# An antibody Fv against a Pseudomonas DUF6957 protein

The starting design was an antibody Fv set against a largely helical surface of a DUF6957 domain-containing protein from Pseudomonas. All structures and binding outcomes here came from prediction, and none was measured.

Target, possibly one domain of the protein: MWLSETIKVGKVEAALVADLLSEHGLSLEGDGQPDDVIVETACANNQGQPFYVVRDWLLLDIMVPSDVEDDLKAMGLQPTVVFANTVVYDSKARGSRVGAIRSSFQRVLDDYTFESMHTRFVLAGPGMRKHVSLPALLALENA

Starting design: VH: QVQLQESGPGLVKPSETLSLTCTVSGSSDDYYLIHWVRQPPGKGLEGLGVIRPTGKTYYNSALMSRVTISKDNSKSQVSLKMSSLTAADTAVYYCARENLSTYLDVWGQGTTVTVSS VL: DIQMTQSPSSLSASLGDRVTISCSASQGISNELNWYQQKPDGTVKLLIYYASYLASGVPSRFSGSGSGTDYTLTISSLQPEDIATYYCQQSYSNMGTFGGGTKLEIK

Co-folded model of the target and the binder:
């Protein structure tokens, strides 16, 4: 269910999600600076636009049907989202938040900034990139 | 919270064109499909058509000569037009949102359209 | 268009009964089959998607099964709030089609 640019992760079937997200993926570097430096830079660079600084993040390449993939391409989007267990900074809250977060579809990924259509995610520290099936992603959102 | 609201005339005359609007609110997500579904009195749900986020449309083959669905992204609105109305087109008309799993996860409350002289 | 045949068209059952509703497609639909509940006031909500996955907030007494052309919705123990009309819908084609509905009443 895509209710907003960012979707708070509710309770999920732990075994199903853990099995899916425990698969090996591509290790990626994020912004290696201390959190306070990353937040200060993000605040300066993203004035007036919603953004998050996140840790323990995954880039999830979603296996979508071909017609969905074609739609996303025509919209300038990729079938990729960020899932992060730690929200270091939420620009709307002006501070950290409890709980995991997931983005909408990727418009741009440049340096350590993931951008959806309306929101930016600064990727702090190391993370991973994985492929996920659509049923597994929906189990995460519906459980 | 995403909400869909249908609006348009409740009473229309035979041979005229029905024009309904579905307004999508409470969503910053730009990817969704909008379906139009109707239900004649005492009968089941009948899909009329769907519009994809790109503007591409698909229609119920029995009705496709009379139905046009279009969208206005700047107003977050999807329109239904149905020409050559008859009494058989009297129904509750719903709009509904399709997510990535291809099910209709959010439904409007429906709007009643009566086709009568 | 893919024709969806739903049976029975109406059903009367007692509280606590196990209720089964069938849906048959005119061709294979690869489990792209959804179940919806329409309450007497006209509101529609999703119960089951992809043949067997329970939608968020739906009680565990609801379940779905089937494959190929034949699918089933089951309510394990009928409750008063389950008075509704139930629809299957295939999502295999570009524009899905609905079954004729099953009106469920309590004896």
């Amino acid at each position: 269910m895509w209710l907003s640019e960012t979707i708070k992760v509710g309770k999920v079937e732990a075994a199903l999600v853990a099995d899916l997200l425990s698969e090996h993926g591509l290790s990626l570097e994020g912004d290696g600076q201390p959190d306070d430096v990353i937040v200060e830079t993000a605040c300066a660079n993203n004035q007036g636009q919603p953004f998050y600084v996140v840790r323990d993040w995954l880039l999830l390449d979603i296996m979508v049907p071909s017609d969905v993939e074609d739609d996303l391409k025509a919209m300038g989007l990729q079938p990729t989202v960020v899932f992060a267990n730690t929200v270091v900074y939420d620009s709307k809250a002006r501070g950290s938040r409890v709980g995991a977060i997931r983005s909408s579809f990727q418009r741009v990924l440049d340096d350590y900034t993931f951008e959806s259509m309306h929101t930016r995610f600064v990727l702090a520290g190391p993370g991973m990139r994985k492929h996920v099936s659509l049923p597994a992603l929906l189990a995460l959102e519906n459980a | 919270q995403v909400q869909l609201q249908e609006s348009g005339p409740g009473l229309v005359k035979p041979s005229e064109t029905l024009s309904l609007t579905c307004t999508v609110s409470g969503s910053s997500d730009d990817y969704y499909l909008i379906h139009w579904v109707r239900q004649p009195p005492g009968k089941g749900l009948e899909g009329l058509g769907v519009i994809r986020p790109t503007g591409k449309t698909y229609y119920n083959s029995a009705l496709m000569s009379r139905v046009t669905i279009s969208k206005d992204n700047s107003k977050s609105q999807v329109s239904l037009k149905m020409s050559s109305l008859t009494a058989a087109d009297t129904a509750v008309y719903y709009c509904a949102r399709e997510n990535l799993s291809t099910y209709l996860d959010v439904w409007g409350q429906g709007t009643t359209v009566t086709v009568s002289s | 268009d893919i024709q969806m045949t739903q049976s029975p068209s109406s059903l009367s059952a007692s509280l606590g009964d196990r209720v089964t509703i069938s849906c048959s497609a005119s061709q294979g639909i690869s489990n792209e089959l959804n179940w919806y509940q329409q309450k007497p006031d006209g509101t529609v909500k999703l119960l089951i998607y992809y043949a067997s996955y329970l939608a968020s907030g739906v009680p565990s007494r609801f379940s779905g099964s089937g494959s190929g052309t034949d699918y089933t919705l089951t309510i394990s123990s009928l409750q008063p709030e389950d008075i509704a009309t139930y629809y299957c819908q295939q999502s295999y084609s570009n524009m899905g089609t609905f079954g004729g509905g099953t009106k469920l009443e309590i004896k």

Numbering is sequential along each chain. Binder residues carry VH or VL, and all others belong to the target.

VH made most of the initial contacts. VH Y31 lay against V68, D71, L72, M75 and F105, hydrogen-bonding to D71, while VH R52 formed salt bridges with D67 and D71. VH L100 packed against W2, V68, F105 and L134, and VL Y49 hydrogen-bonded to N142. Each step was compared with its parent, the best design up to that point.

## 1. VH N99->I and VL A55->G

Carrying VH N99->I and VL A55->G, the binder improved on the parent in predicted binding. In CDR-H3, the asparagine had grazed M1 and W2, whereas the isoleucine grazed L138. VL position 55 made no steady contact in either form.

The pose shifted. VL Y49 settled against L138, VL Y53 met P135, and the VH D30 backbone hydrogen-bonded to S104, while VH L100 left V68. The reseating may explain the gain, but neither substitution could be credited alone. Both were carried forward.

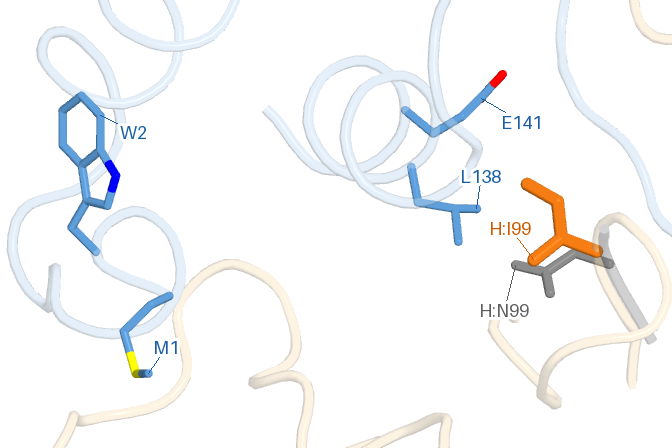
VH N99->I with target M1, W2, L138 and E141, showing the old side chain in gray, the new one in orange and target residues in blue. Here and below, any dashes link polar atoms that lie close in one sampled model; the text goes by what most predictions agree on, which may be fewer bonds.

## 2. VL L54->Y

The binder was changed by VL L54->Y, and predicted binding was enhanced. The leucine, in CDR-L2, had held no steady contact. Tyrosine packed against G10 and E13 and made a backbone hydrogen bond to E13, which neighbouring VL Y53 now reached too. The longer, flat side chain probably extended the interface over the surface left open by the target's glycine. This variant became the parent.

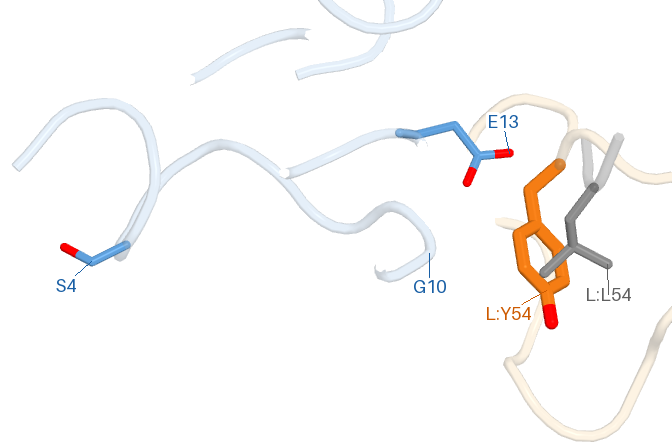
VL L54->Y with target S4, G10 and E13.

## 3. VL Y50->W

With VL Y50->W, the binder was predicted to bind much like the parent. The larger CDR-L2 ring kept tyrosine's contact with P135 and added L134, but VL Y53 lost E13. The gain and loss may have cancelled, and the parent was retained.

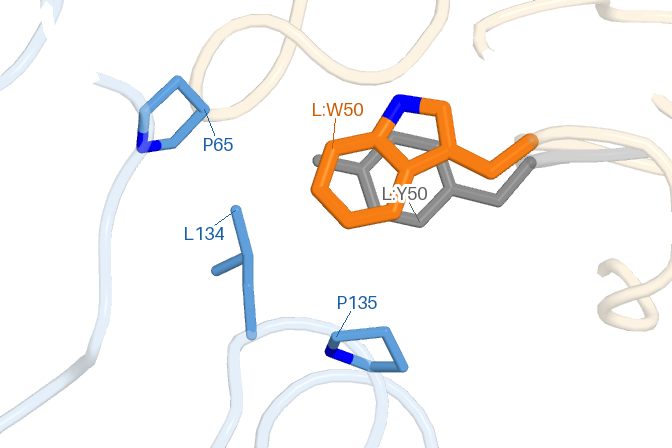
VL Y50->W with target P65, L134 and P135.

## 4. VH R52->E and VH T54->V

The variant with VH R52->E and VH T54->V was predicted to bind far less strongly than the parent. In CDR-H2, the arginine had paired with D67 and D71, and the threonine had rested on D71 and M75. The variant could not be placed reliably, so its contacts were unknown. A glutamate facing two aspartates would be expected to repel them, though the valine may also have contributed. Neither substitution was kept.

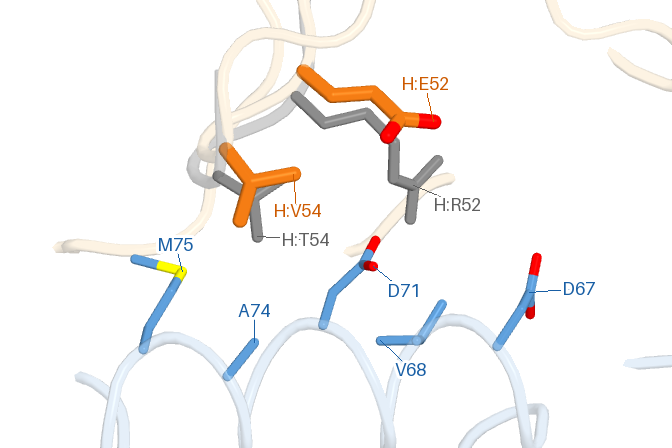
VH R52->E and VH T54->V with target D67, V68, D71, A74 and M75.

## 5. VH Y103->V

Carrying VH Y103->V, the binder was severely impaired in predicted binding. This CDR-H3 tyrosine had only brushed L138 and N142. Valine made no steady contact, while VH D30 gained a hydrogen bond to S104. Such small changes did not explain the drop; the ring may have supported the loop or the pairing of VH with VL. Tyrosine stayed.

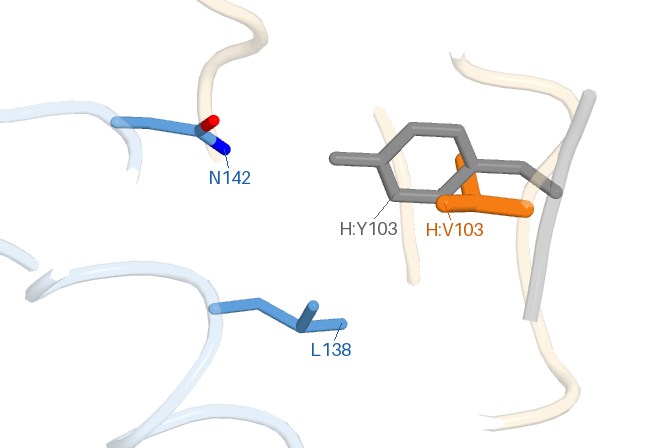
VH Y103->V with target L138 and N142.

## 6. VH R52->N

The substitution VH R52->N brought a large loss of predicted binding and was dropped. No dependable pose emerged. Asparagine is short and neutral, so it could not replace arginine's salt bridges to D67 and D71. Losing the arginine thus appeared very costly even without introducing a negative charge.

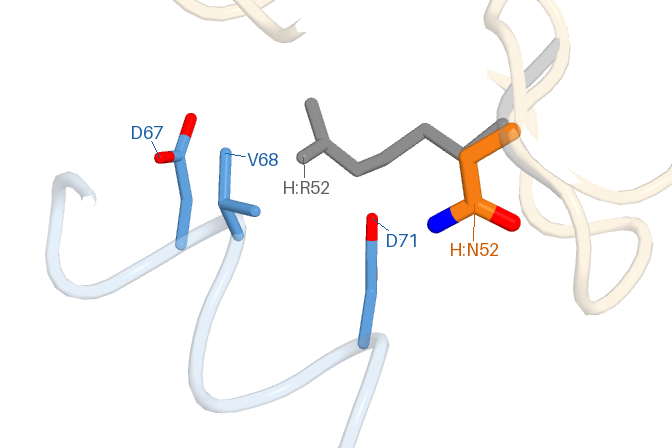
VH R52->N with target D67, V68 and D71, the variant laid onto the parent's pose.

## 7. VL Y53->W

With VL Y53->W, the binder was predicted to bind worse than the parent. Tyrosine had spanned E13 and P135. Tryptophan kept only P135, and VL Y50 lost its own contact with that proline. The bulkier ring probably fitted poorly among the CDR-L2 aromatics, and it was not adopted.

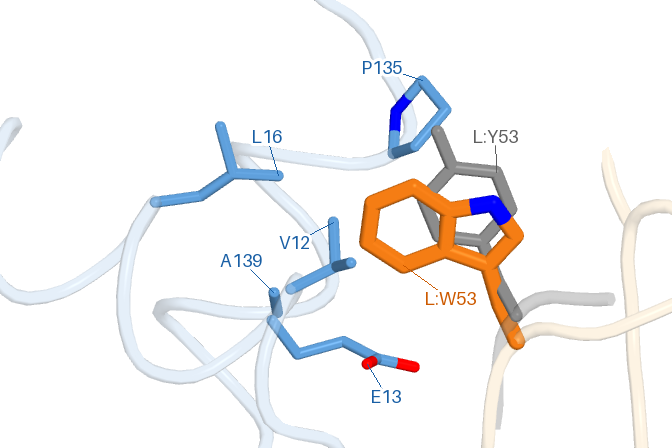
VL Y53->W with target V12, E13, L16, P135 and A139.

## 8. VH Y103->N

The VH Y103->N variant was predicted to bind less strongly than the parent and was set aside. The light touch on L138 and N142 disappeared, although VL Y53 gained V12 and L16. Again the contacts explained little. Asparagine cost less than valine had, suggesting that tyrosine's shape mattered more than hydrophobicity alone.

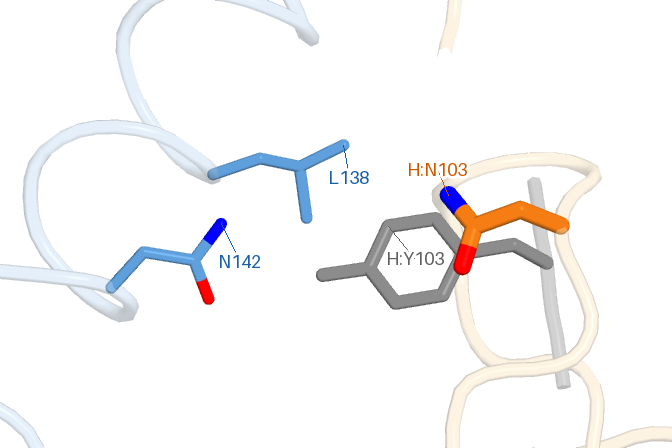
VH Y103->N with target L138 and N142.

## 9. VH L100->E

Carrying VH L100->E, the binder fell far below the parent in predicted binding. Glutamate kept leucine's contacts with F105 and L134 and added a salt bridge to R102, while VH T102 gained L134 and L138. However, VH Y31 left M75, and the backbone hydrogen bonds from VH D30 to S104 and VL Y54 to E13 broke. The new ion pair probably could not repay the cost of placing a charge in a hydrophobic patch. Leucine was retained.

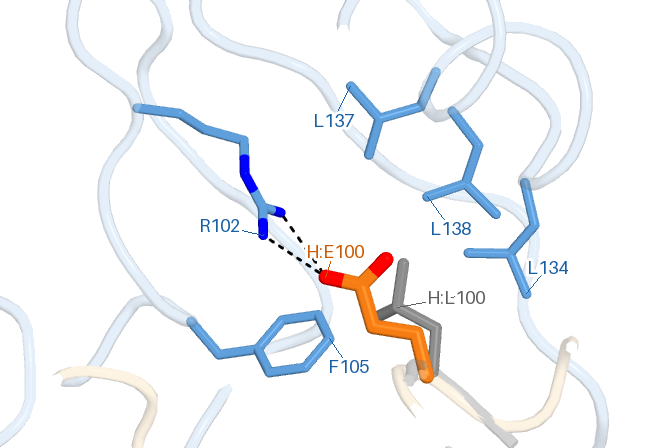
VH L100->E with target R102, F105, L134, L137 and L138.

## 10. VL Y54->L and VL N94->R

The binder was changed by VL Y54->L and VL N94->R, and predicted binding was impaired. The restored leucine kept the backbone hydrogen bond to E13 but lost the packing on G10 and E13. In CDR-L3, arginine merely skimmed D67, as asparagine had. New contacts from VH T102 to L134 and L138, and from VL Y53 to V12, did not compensate. Step 2 pointed to the missing ring as a likely cause, though the arginine's own effect was unresolved. The pair was discarded.

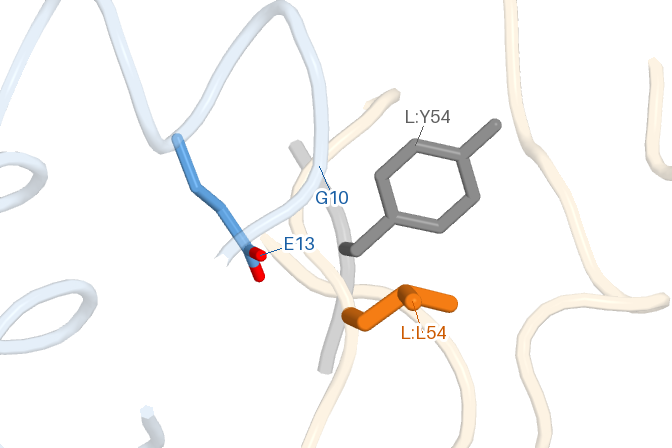
VL Y54->L with target G10 and E13.

## 11. VL Y49->D

With VL Y49->D, the binder was predicted to bind far worse than the parent. This framework tyrosine had covered P135 and L138, whereas aspartate made no steady contact. The pose moved, separating VL Y50 from P135, VH Y31 from M75 and VH R52 from its packing on D67. Hydrogen bonds appeared from VH D30 to S104 and VH S101 to D67, but a short, charged side chain evidently suited the nonpolar patch poorly. The parent stood.

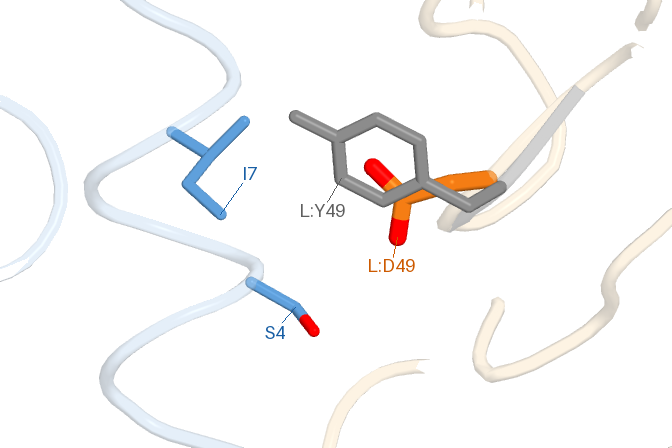
VL Y49->D with target S4 and I7, the parent laid onto the new pose.

## 12. VH R52->H

The VH R52->H variant was predicted to bind much less strongly than the parent and was not kept. Histidine, shorter than arginine and mostly uncharged at neutral pH, held neither D67 nor D71. The pose shifted, and VH D30 lost its hydrogen bonds to S104 and M117, suggesting that the arginine also helped position CDR-H1.

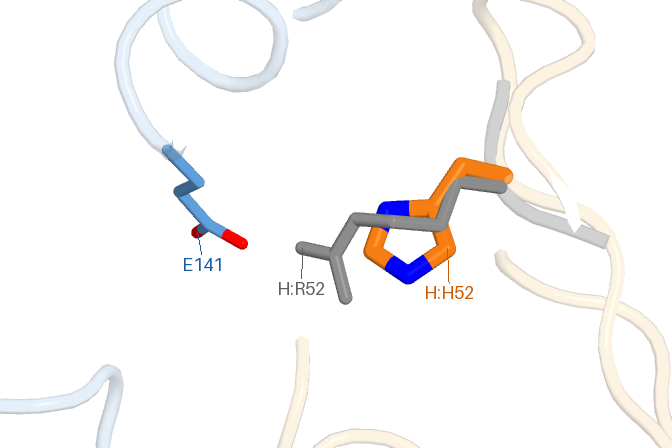
VH R52->H with target E141, the parent laid onto the new pose.

## 13. VH R52->P

Carrying VH R52->P, the binder was impaired in predicted binding, so arginine stayed. Proline gave up both salt bridges and only grazed D71. As the pose shifted, VH D29 lost its salt bridge to R102, while VH T102 gained L134 and L138 and VH Y103 packed against L138. That packing may explain why proline cost less than the other replacements here.

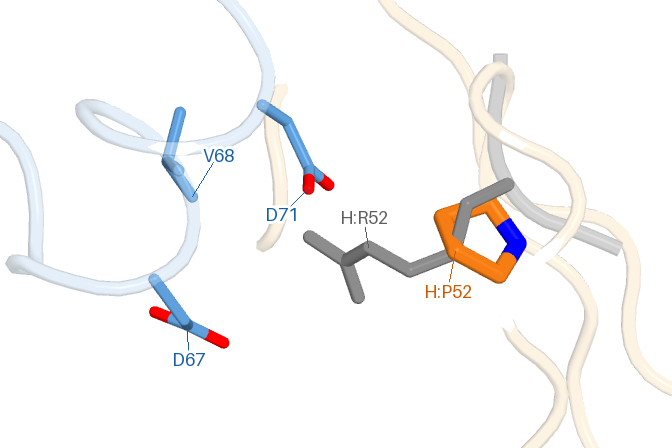
VH R52->P with target D67, V68 and D71.

## 14. VH P53->Y and VH S101->V

Together, VH P53->Y and VH S101->V weakened predicted binding. Tyrosine lay on M75, as proline had, and valine packed against V68, where serine had only brushed D67 and V68. The pose shifted, bringing VH T102 and VH Y103 against L138. VH D30 took over the R102 salt bridge from VH D29 but lost its hold on S104. The added bulk may have displaced CDR-H1, though neither substitution could be singled out. Both were dropped.

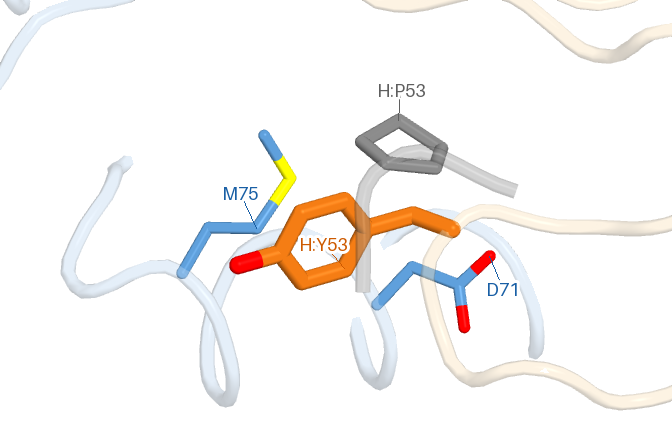
VH P53->Y with target D71 and M75.

## The final design and the target's preferences

The best design came from step 2 and carried VH N99->I, VL A55->G and VL L54->Y. Its predicted binding was far better than the start's, with moderate confidence in the modelled interface.

Final design: VH: QVQLQESGPGLVKPSETLSLTCTVSGSSDDYYLIHWVRQPPGKGLEGLGVIRPTGKTYYNSALMSRVTISKDNSKSQVSLKMSSLTAADTAVYYCAREILSTYLDVWGQGTTVTVSS VL: DIQMTQSPSSLSASLGDRVTISCSASQGISNELNWYQQKPDGTVKLLIYYASYYGSGVPSRFSGSGSGTDYTLTISSLQPEDIATYYCQQSYSNMGTFGGGTKLEIK

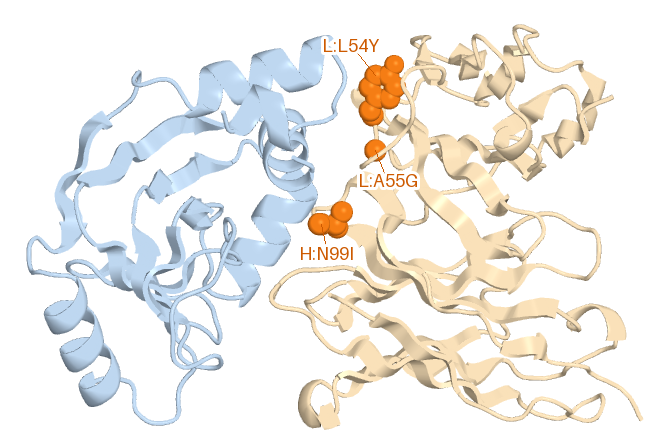
The whole final complex, with the target in pale blue, the binder in pale orange and side chains that differ from the start as orange spheres.

The predictions favored a long, positive side chain at VH R52 facing D67 and D71, and a nonpolar one at VH L100 against F105 and L134. They favored tyrosines at VL Y49 over P135 and L138, VL Y53 between E13 and P135, and VL Y54 over G10 and E13. Tyrosine was also preferred at VH Y103, despite little direct contact. VH D29, VH D30 and VH Y31 held R102, the S104 and M117 loops, and the V68 to M75 helix respectively, but were never substituted.

The predictions disfavored replacing the arginine, putting acids against the hydrophobic patches, and enlarging rings for bulk alone: tryptophan was neutral at VL Y50 and harmful at VL Y53. New contacts were of little predicted value when they came at the expense of established ones.